# Editing an antibody against a DUF1830 protein

The target was a DUF1830 domain-containing protein from unclassified Leptolyngbyaceae.

Target sequence: MVIERITCYYANTSSQIQVIRIANVTDWYFERILFPGQRLMFEAPAEAQLEIYANAALINEILCGQLEVRSPETVASPLA

Starting antibody Fv, numbered sequentially along each chain: VH: EVQLVESGGGLVQPGGSLRLSCAASGFDLDGYRMHWVRQAPGKGLEWVASINSNTGTTYYADSVKGRFTISADTSKNTAYLQMNSLRAEDTAVYYCARDLFRGGLEYWGQGTLVTVSS VL: DIQMTQSPSSLSASVGDRVTITCRASQSISNALAWYQQKPGKAPKLLIYSASTLQSGVPSRFSGSRSGTDFTLTISSLQPEDFATYYCQQTYSIYPTFGQGTKVEIK

The two are predicted to dock like this:
């Protein structure tokens, strides 16, 4: 099975430790701990949903497609 | 090919109940997040509720929390909004909508009108 | 809670004018911003997602941009069919909020 992959960027801009994970894609295993201010680039399937946990509570579900790193021609300041 | 069809709207008295349905075709609800968005006459768009059909997790606007319940029946490919303890300010056109994988609500139903009036 | 401050609330313009509408998010939402057009009696229509990506079938006179938490919808040359109400929506959080809308009227 060929899974379309995208390159994603996520930053923990909160003051809390976050656990981020993908649980909605069969055979795709992803979990990371992000301290405040930490950033991460990662690959994900296009349909993936990123769960954000703080204090063991789900605080957000972000579509990974919304986190896709853009080509240079379409983004003036991808790191800002 | 993707379609969303709302039904179940109508006239109801304050304190009453109504159940809206959103029948999906052209895709399986399982694997998507579904939303209800409403618009009072002459007003802007207001998000009401969402369900993640994968996990069953539900989310509500403060204005409806405790009174409305969103659900999905994946075997019928249909999402629902159960509305209880209806108030005059709940009068609106109710749309169901589906996320794109990259965000944004690409698919909307035609809307169903709910009127709460004495 | 992410608030979207949309401006202006209304504007008047002539066919051929360049129109800009802005939304400001109360916090970072990455590129998770959508723009919609709504005509009376119709469901909203998605124009732009991911801040700047044009939805299929949408005319190229529509464009979107982002600078930090400031997002802009631009119509490069207004057409008669573009008189409508426009909404932004942040799609970043599980509480996806809309701006209050901008009504674009014929001058």
């Amino acid at each position: 099975m060929v899974i379309e992959r995208i390159t994603c960027y996520y930053a923990n801009t909160s003051s809390q430790i976050q656990v981020i994970r993908i649980a909605n894609v069969t055979d795709w295993y992803f979990e990371r701990i992000l301290f405040p201010g930490q950033r991460l680039m990662f690959e994900a399937p296009a349909e993936a949903q990123l769960e954000i946990y703080a204090n063991a509570a789900l605080i957000n579900e972000i579509l990974c497609g919304q986190l896709e790193v853009r080509s240079p021609e379409t983004v003036a300041s991808p790191l800002a | 090919e993707v379609q969303l069809v709302e039904s179940g709207g109508g006239l109801v008295q304050p304190g009453g109940s109504l159940r809206l349905s959103c029948a999906a075709s052209g895709f399986d609800l399982d694997g998507y997040r579904m939303h209800w968005v409403r618009q009072a006459p002459g007003k802007g768009l207001e998000w009401v509720a969402s369900i993640n059909s994968n996990t069953g997790t539900t989310y509500y606007a403060d204005s409806v929390k405790g009174r409305f319940t969103i659900s999905a029946d994946t075997s019928k490919n249909t999402a629902y909004l159960q509305m209880n303890s209806l108030r005059a300010e709940d009068t609106a056109v109710y749309y169901c909508a589906r996320d794109l994988f990259r965000g944004g609500l690409e698919y909307w139903g035609q809307g169903t009108l709910v009127t709460v009036s004495s | 809670d992410i608030q979207m401050t949309q401006s202006p609330s209304s504007l008047s313009a002539s066919v051929g004018d360049r129109v800009t509408i802005t939304c400001r998010a109360s916090q970072s939402i990455s590129n998770a911003l959508a723009w919609y057009q709504q005509k009376p009696g119709k469901a909203p229509k998605l124009l732009i997602y991911s801040a700047s990506t044009l939805q299929s079938g949408v005319p190229s006179r529509f464009s979107g941009s982002r600078s930090g938490t400031d997002f802009t919808l631009t119509i490069s040359s207004l057409q008669p069919e573009d008189f409508a109400t426009y909404y932004c929506q942040q799609t970043y959080s599980i509480y996806p909020t809309f701006g209050q809308g901008t009504k674009v009227e014929i001058k």

All structures and binding changes here were predicted computationally, and none was confirmed by measurement.

## 1. Heavy T57R

Heavy T57R, in CDR-H2, was predicted to make a tighter binder than the starting design. Threonine had only grazed target L58 and E61. Arginine formed salt bridges with target E51 and E61, hydrogen-bonded to Y53 and rested against L58. Its length and positive charge probably suited these acidic strands. This variant became the incumbent.

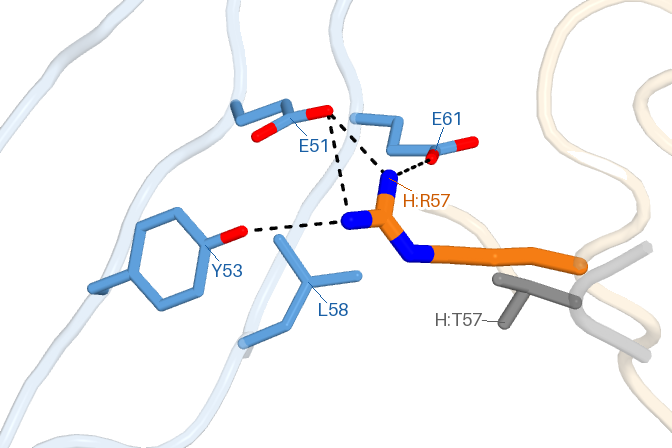
Heavy T57R, with the old side chain gray, the new one orange, and target E51, Y53, L58 and E61 blue. Here and below, any dashes link polar atoms that lie close in one sampled model; only those that persist from model to model count as bonds in the text.

## 2. Heavy R33W, heavy R57T and light N31Y

The predicted effect of heavy R33W, heavy R57T and light N31Y on binding was strongly negative. The variant could not be placed reliably on the target. It gave up heavy R57's salt bridges and replaced heavy R33, which had hydrogen-bonded to the target E61 backbone, while light N31 had held no stable contact. Losing the arginines was a plausible cause.

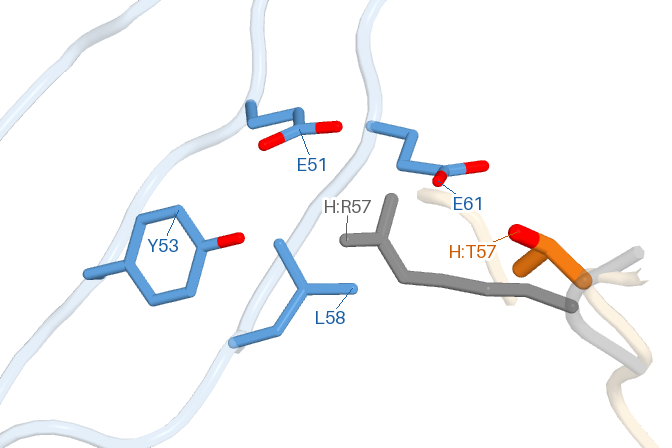
Heavy R57T near target E51, Y53, L58 and E61, with the variant overlaid on the earlier pose.

## 3. Light S28F

Introduced into CDR-L1, light S28F was a neutral change for predicted binding. Serine had no consistent partner, whereas phenylalanine lay against target A80. That residue ends the chain and may be too mobile to offer much. The edit was not kept.

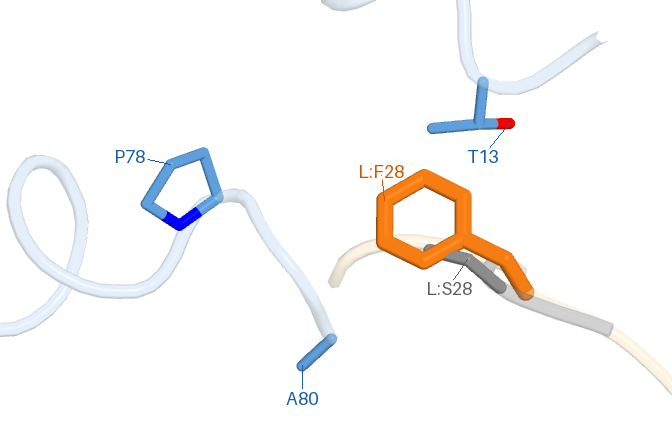
Light S28F with target T13, P78 and A80.

## 4. Light S50G

Light S50G, in CDR-L2, made a tighter binder than the incumbent in the predictions. Serine and glycine both hydrogen-bonded to target R70 through their backbone, so the contacts did not explain the gain. The edit was carried forward.

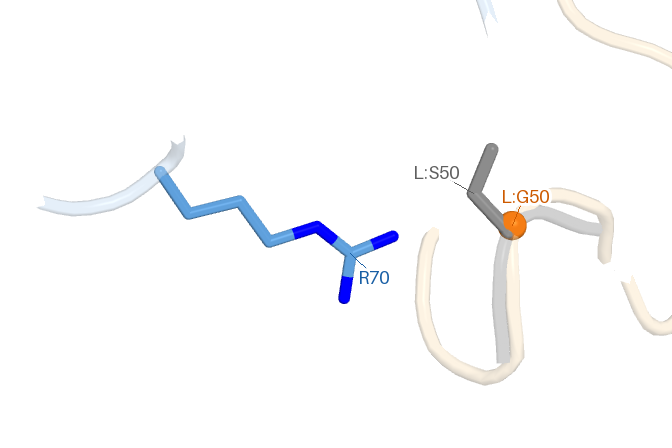
Light S50G beside target R70.

## 5. Heavy N54I, light S30Q and light S52D

The computed effect of heavy N54I, light S30Q and light S52D on binding was positive. Heavy I54 leaned on target N24, as asparagine had. Light Q30 gained a hydrogen bond to the target Y9 backbone, where the shorter serine had made no lasting contact. Light D52 turned a hydrogen bond with target R70 into a salt bridge. Reach and charge pairing may both have helped, though no edit was tested alone. All three were kept.

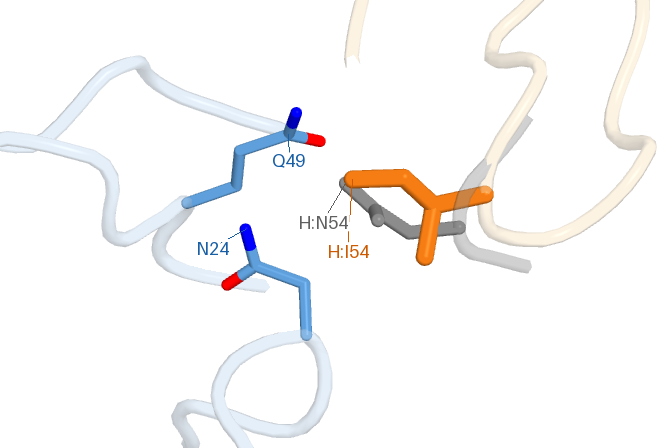
Heavy N54I with target N24 and Q49.

## 6. Heavy R102L, light Y92R and light I94E

Together, heavy R102L, light Y92R and light I94E were a large setback for predicted binding. No trustworthy complex emerged. Leucine could not replace heavy R102's salt bridges to target E4 and E68. In CDR-L3, light Y92 had covered target I62, and light I94 had pressed against target N60 and E61, where a glutamate might be repelled.

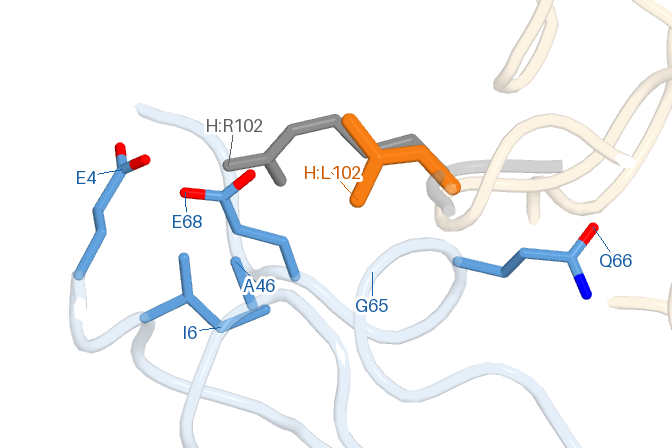
Heavy R102L near target E4, G65 and E68, with the variant overlaid on the earlier pose.

## 7. Heavy Y59V

Heavy Y59V, in CDR-H2, was predicted to make a much looser binder than the incumbent. Tyrosine had both lain against target E61 and hydrogen-bonded to it. Valine held no stable contact, and heavy R57 also lost its bond to target Y53. The small, nonpolar side chain was probably too short to engage the strand.

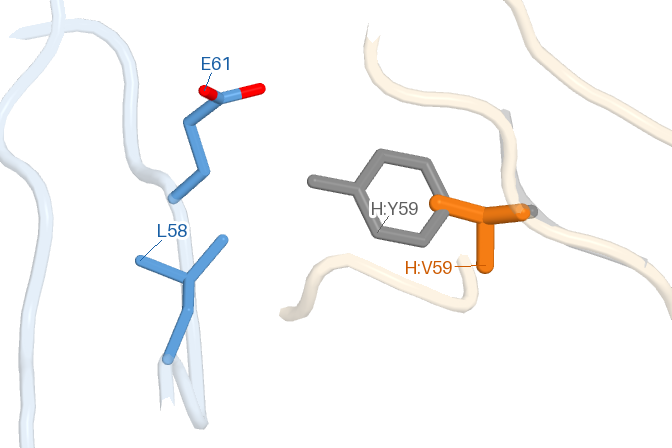
Heavy Y59V with target L58 and E61.

## 8. Heavy R33Q, heavy F101E and light I94L

The modelled effect of heavy R33Q, heavy F101E and light I94L on binding was strongly negative. The variant's placement was uncertain, leaving only the old contacts as clues. Heavy R33 had engaged target E61 and L63, and light I94 had met target N60 and E61. Heavy F101 had sat against target E47, so glutamate there may have brought like charges together.

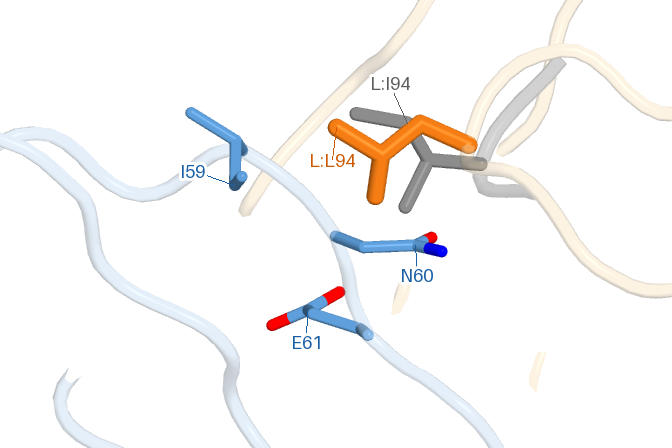
Light I94L with target I59, N60 and E61.

## 9. Heavy R33L

Introduced alone into CDR-H1, heavy R33L was a large setback for predicted binding. Leucine lost arginine's hydrogen bond to the target E61 backbone and only brushed L63. Other contacts shifted too: light I94 gained a backbone bond with target E61, but heavy N52, heavy R57 and light Y92 lost hydrogen bonds. This suggested that the arginine helped organize the surrounding interface.

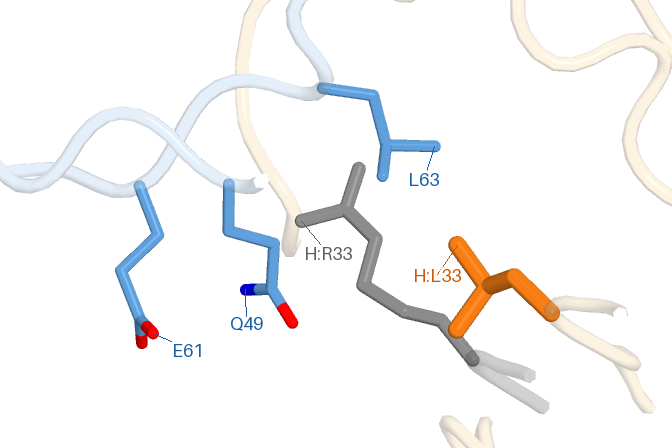
Heavy R33L with target Q49, E61 and L63.

## 10. Heavy R33P, F101I and R102E

Heavy R33P, F101I and R102E were expected to make a far looser binder. Proline retained none of heavy R33's contacts. Heavy E102 gave up the salt bridges to target E4 and E68 and merely skimmed Q66. Heavy I101 still met target E47 and added A46, so the missing arginines seemed the likelier explanation.

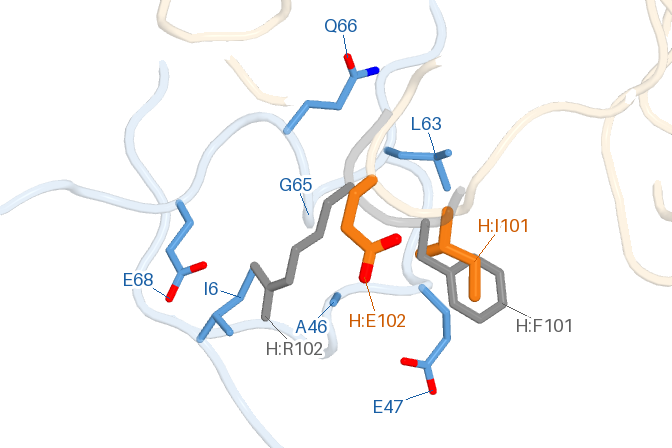
Heavy F101I and R102E with target A46, E47, Q66 and E68.

## 11. Heavy D99T, heavy F101K and light S93H

The predicted effect of heavy D99T, heavy F101K and light S93H on binding was positive. Light H93 hydrogen-bonded to the target I59 backbone and settled against N60, which serine had hardly reached. In CDR-H3, heavy position 99 stayed marginal, while heavy K101 traded phenylalanine's contact with target E47 for glancing ones with L63 and G65.

Elsewhere, heavy R33 and T55 gained hydrogen bonds to target Q49 and E61, respectively, while heavy R57 lost its bond to target Y53. The histidine may have helped, as may the more positive charge facing an acidic surface. All three edits joined the incumbent.

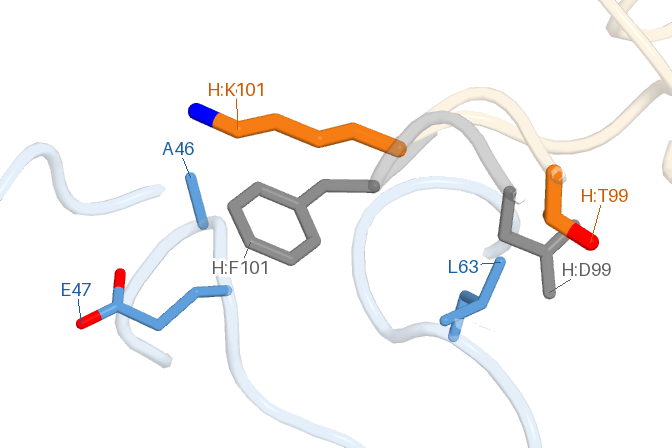
Heavy F101K and D99T with target A46, E47 and L63.

## 12. Light G50S

In this incumbent, the reversion light G50S was a neutral change for computed binding. Glycine's backbone hydrogen bond to target R70 gave way to a faint contact at no evident cost. Its earlier advantage may have depended on surroundings that had since changed, such as light position 52. Glycine stayed.

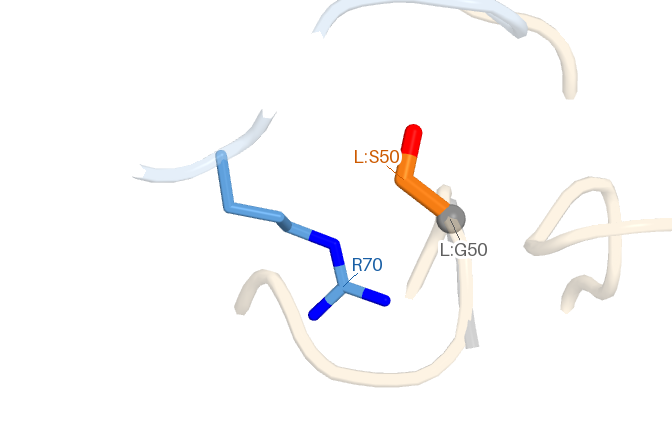
Light G50S beside target R70.

## 13. Heavy Y59R, heavy G103S and light I94Y

Heavy Y59R, heavy G103S and light I94Y were predicted to make a much looser binder. Heavy R59 lost tyrosine's hydrogen bond to target E61. Light Y94 exchanged isoleucine's contacts with target N60 and E61 for a backbone bond to E61. Heavy S103 gained a backbone bond to target Q66, but light A32 and T91 lost contacts there, and light D52's salt bridge broke. These scattered losses apparently outweighed the gains.

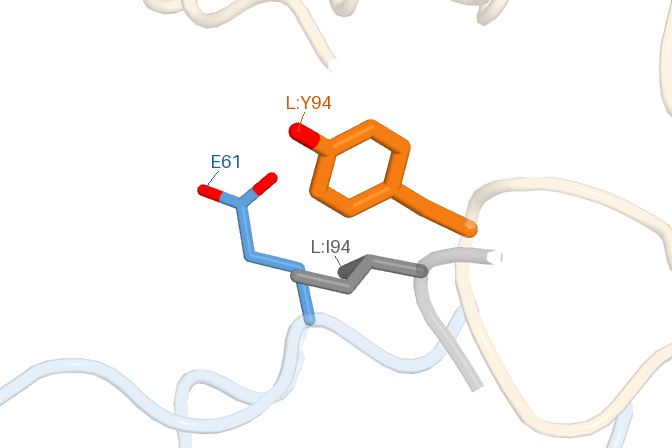
Light I94Y near target E61, with the old binder overlaid on the new pose.

## 14. Heavy I54P, Y59F and R102E

The computed effect of heavy I54P, Y59F and R102E on binding was negative. Heavy position 54 remained peripheral. Lacking a hydroxyl, heavy F59 lost the bond to target E61 and lay against L58 instead. Heavy E102 again forfeited the salt bridges to target E4 and E68. Either loss could have accounted for the decline.

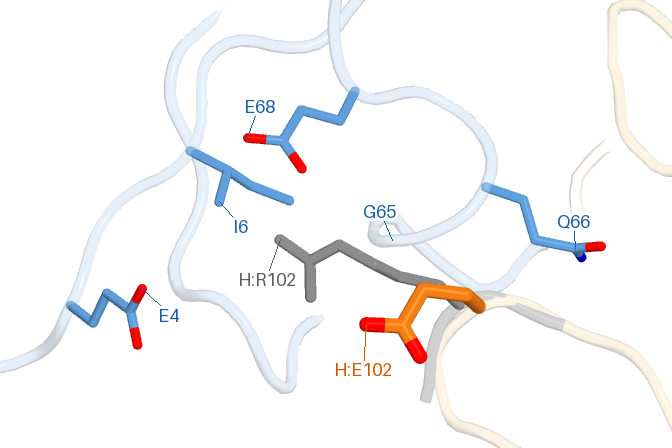
Heavy R102E with target E4, G65, Q66 and E68.

## 15. Heavy R57T, heavy G103D and light Q30G

Combined, heavy R57T, heavy G103D and light Q30G were a large setback for predicted binding. The complex could not be modelled with confidence. The edits removed the side chains that had paired with target E51 and E61 and reached the Y9 backbone. Aspartate also added bulk and charge where heavy G103 had skirted target L63 and Q66. Any of these might have contributed.

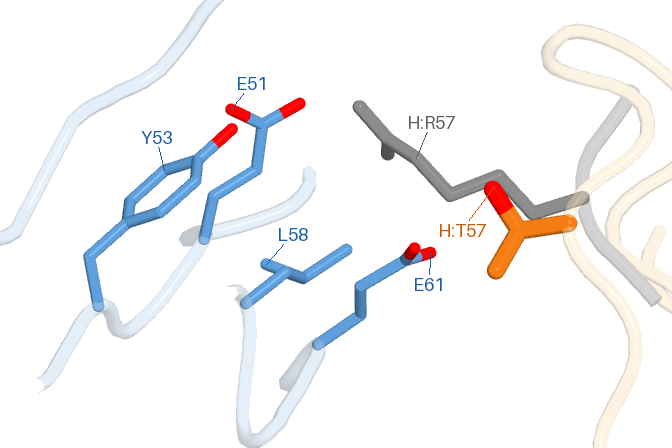
Heavy R57T with target E51, Y53, L58 and E61.

## 16. Heavy N52Y

Heavy N52Y, in CDR-H2, was predicted to make a looser binder than the incumbent. Asparagine had hydrogen-bonded to target Q49 and E61, whereas tyrosine bonded to N24 and leaned on N24 and Q49. Heavy R33 gained a salt bridge with target E61 but lost its bond to that backbone and its packing against E61 and L63. The larger ring probably disturbed a closely fitted polar network.

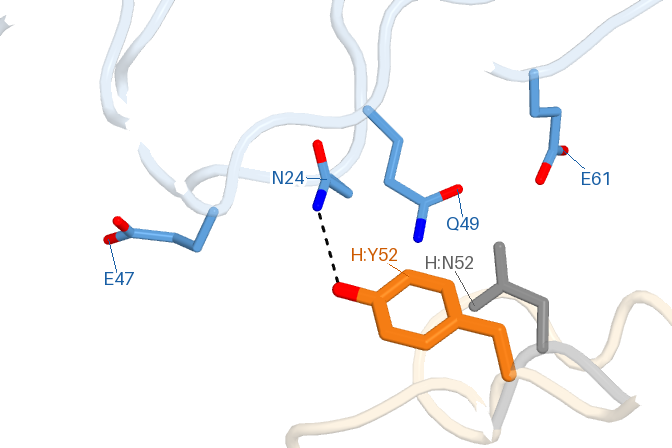
Heavy N52Y with target N24, E47, Q49 and E61.

## The final design and what the target favored

The best design came from variant 11 and was predicted to bind far better than the start. It carried heavy N54I, T57R, D99T and F101K, plus light S30Q, S50G, S52D and S93H.

Final sequence: VH: EVQLVESGGGLVQPGGSLRLSCAASGFDLDGYRMHWVRQAPGKGLEWVASINSITGRTYYADSVKGRFTISADTSKNTAYLQMNSLRAEDTAVYYCARTLKRGGLEYWGQGTLVTVSS VL: DIQMTQSPSSLSASVGDRVTITCRASQSIQNALAWYQQKPGKAPKLLIYGADTLQSGVPSRFSGSRSGTDFTLTISSLQPEDFATYYCQQTYHIYPTFGQGTKVEIK

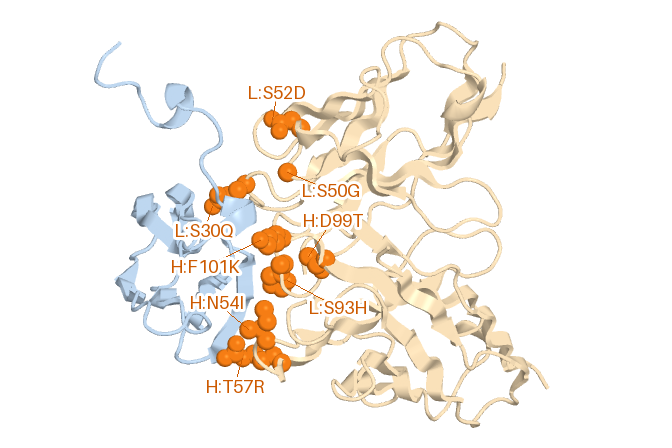
The whole final complex, with the target pale blue, the binder pale orange and side chains that differ from the start as orange spheres.

The predictions favored a polar, positively charged heavy-chain cluster around target E61. That meant arginine at heavy 33 to reach its backbone, arginine at heavy 57 to bridge it and target E51, and a compact asparagine at heavy 52 and tyrosine at heavy 59 for hydrogen bonds. Single edits supported each choice. Arginine at heavy 102, facing target E4 and E68, also appeared valuable, although it was only changed alongside other residues.

On the light chain, the favored design held target Q66 with T91 and the I59 to I62 strand with Y92, H93 and I94, through packing and hydrogen bonds involving the backbone. It also set acidic light D52 against target R70, with a small residue at light 50, and extended light Q30 to target Y9. The evidence for light Q30, D52 and H93 came only from combined edits.

The predictions argued against nonpolar or acidic replacements for the interface arginines, shortening heavy Y59 or enlarging heavy N52. Added contact with the target's tail brought no predicted benefit, and new contacts did not make up for breaking the network around target E61.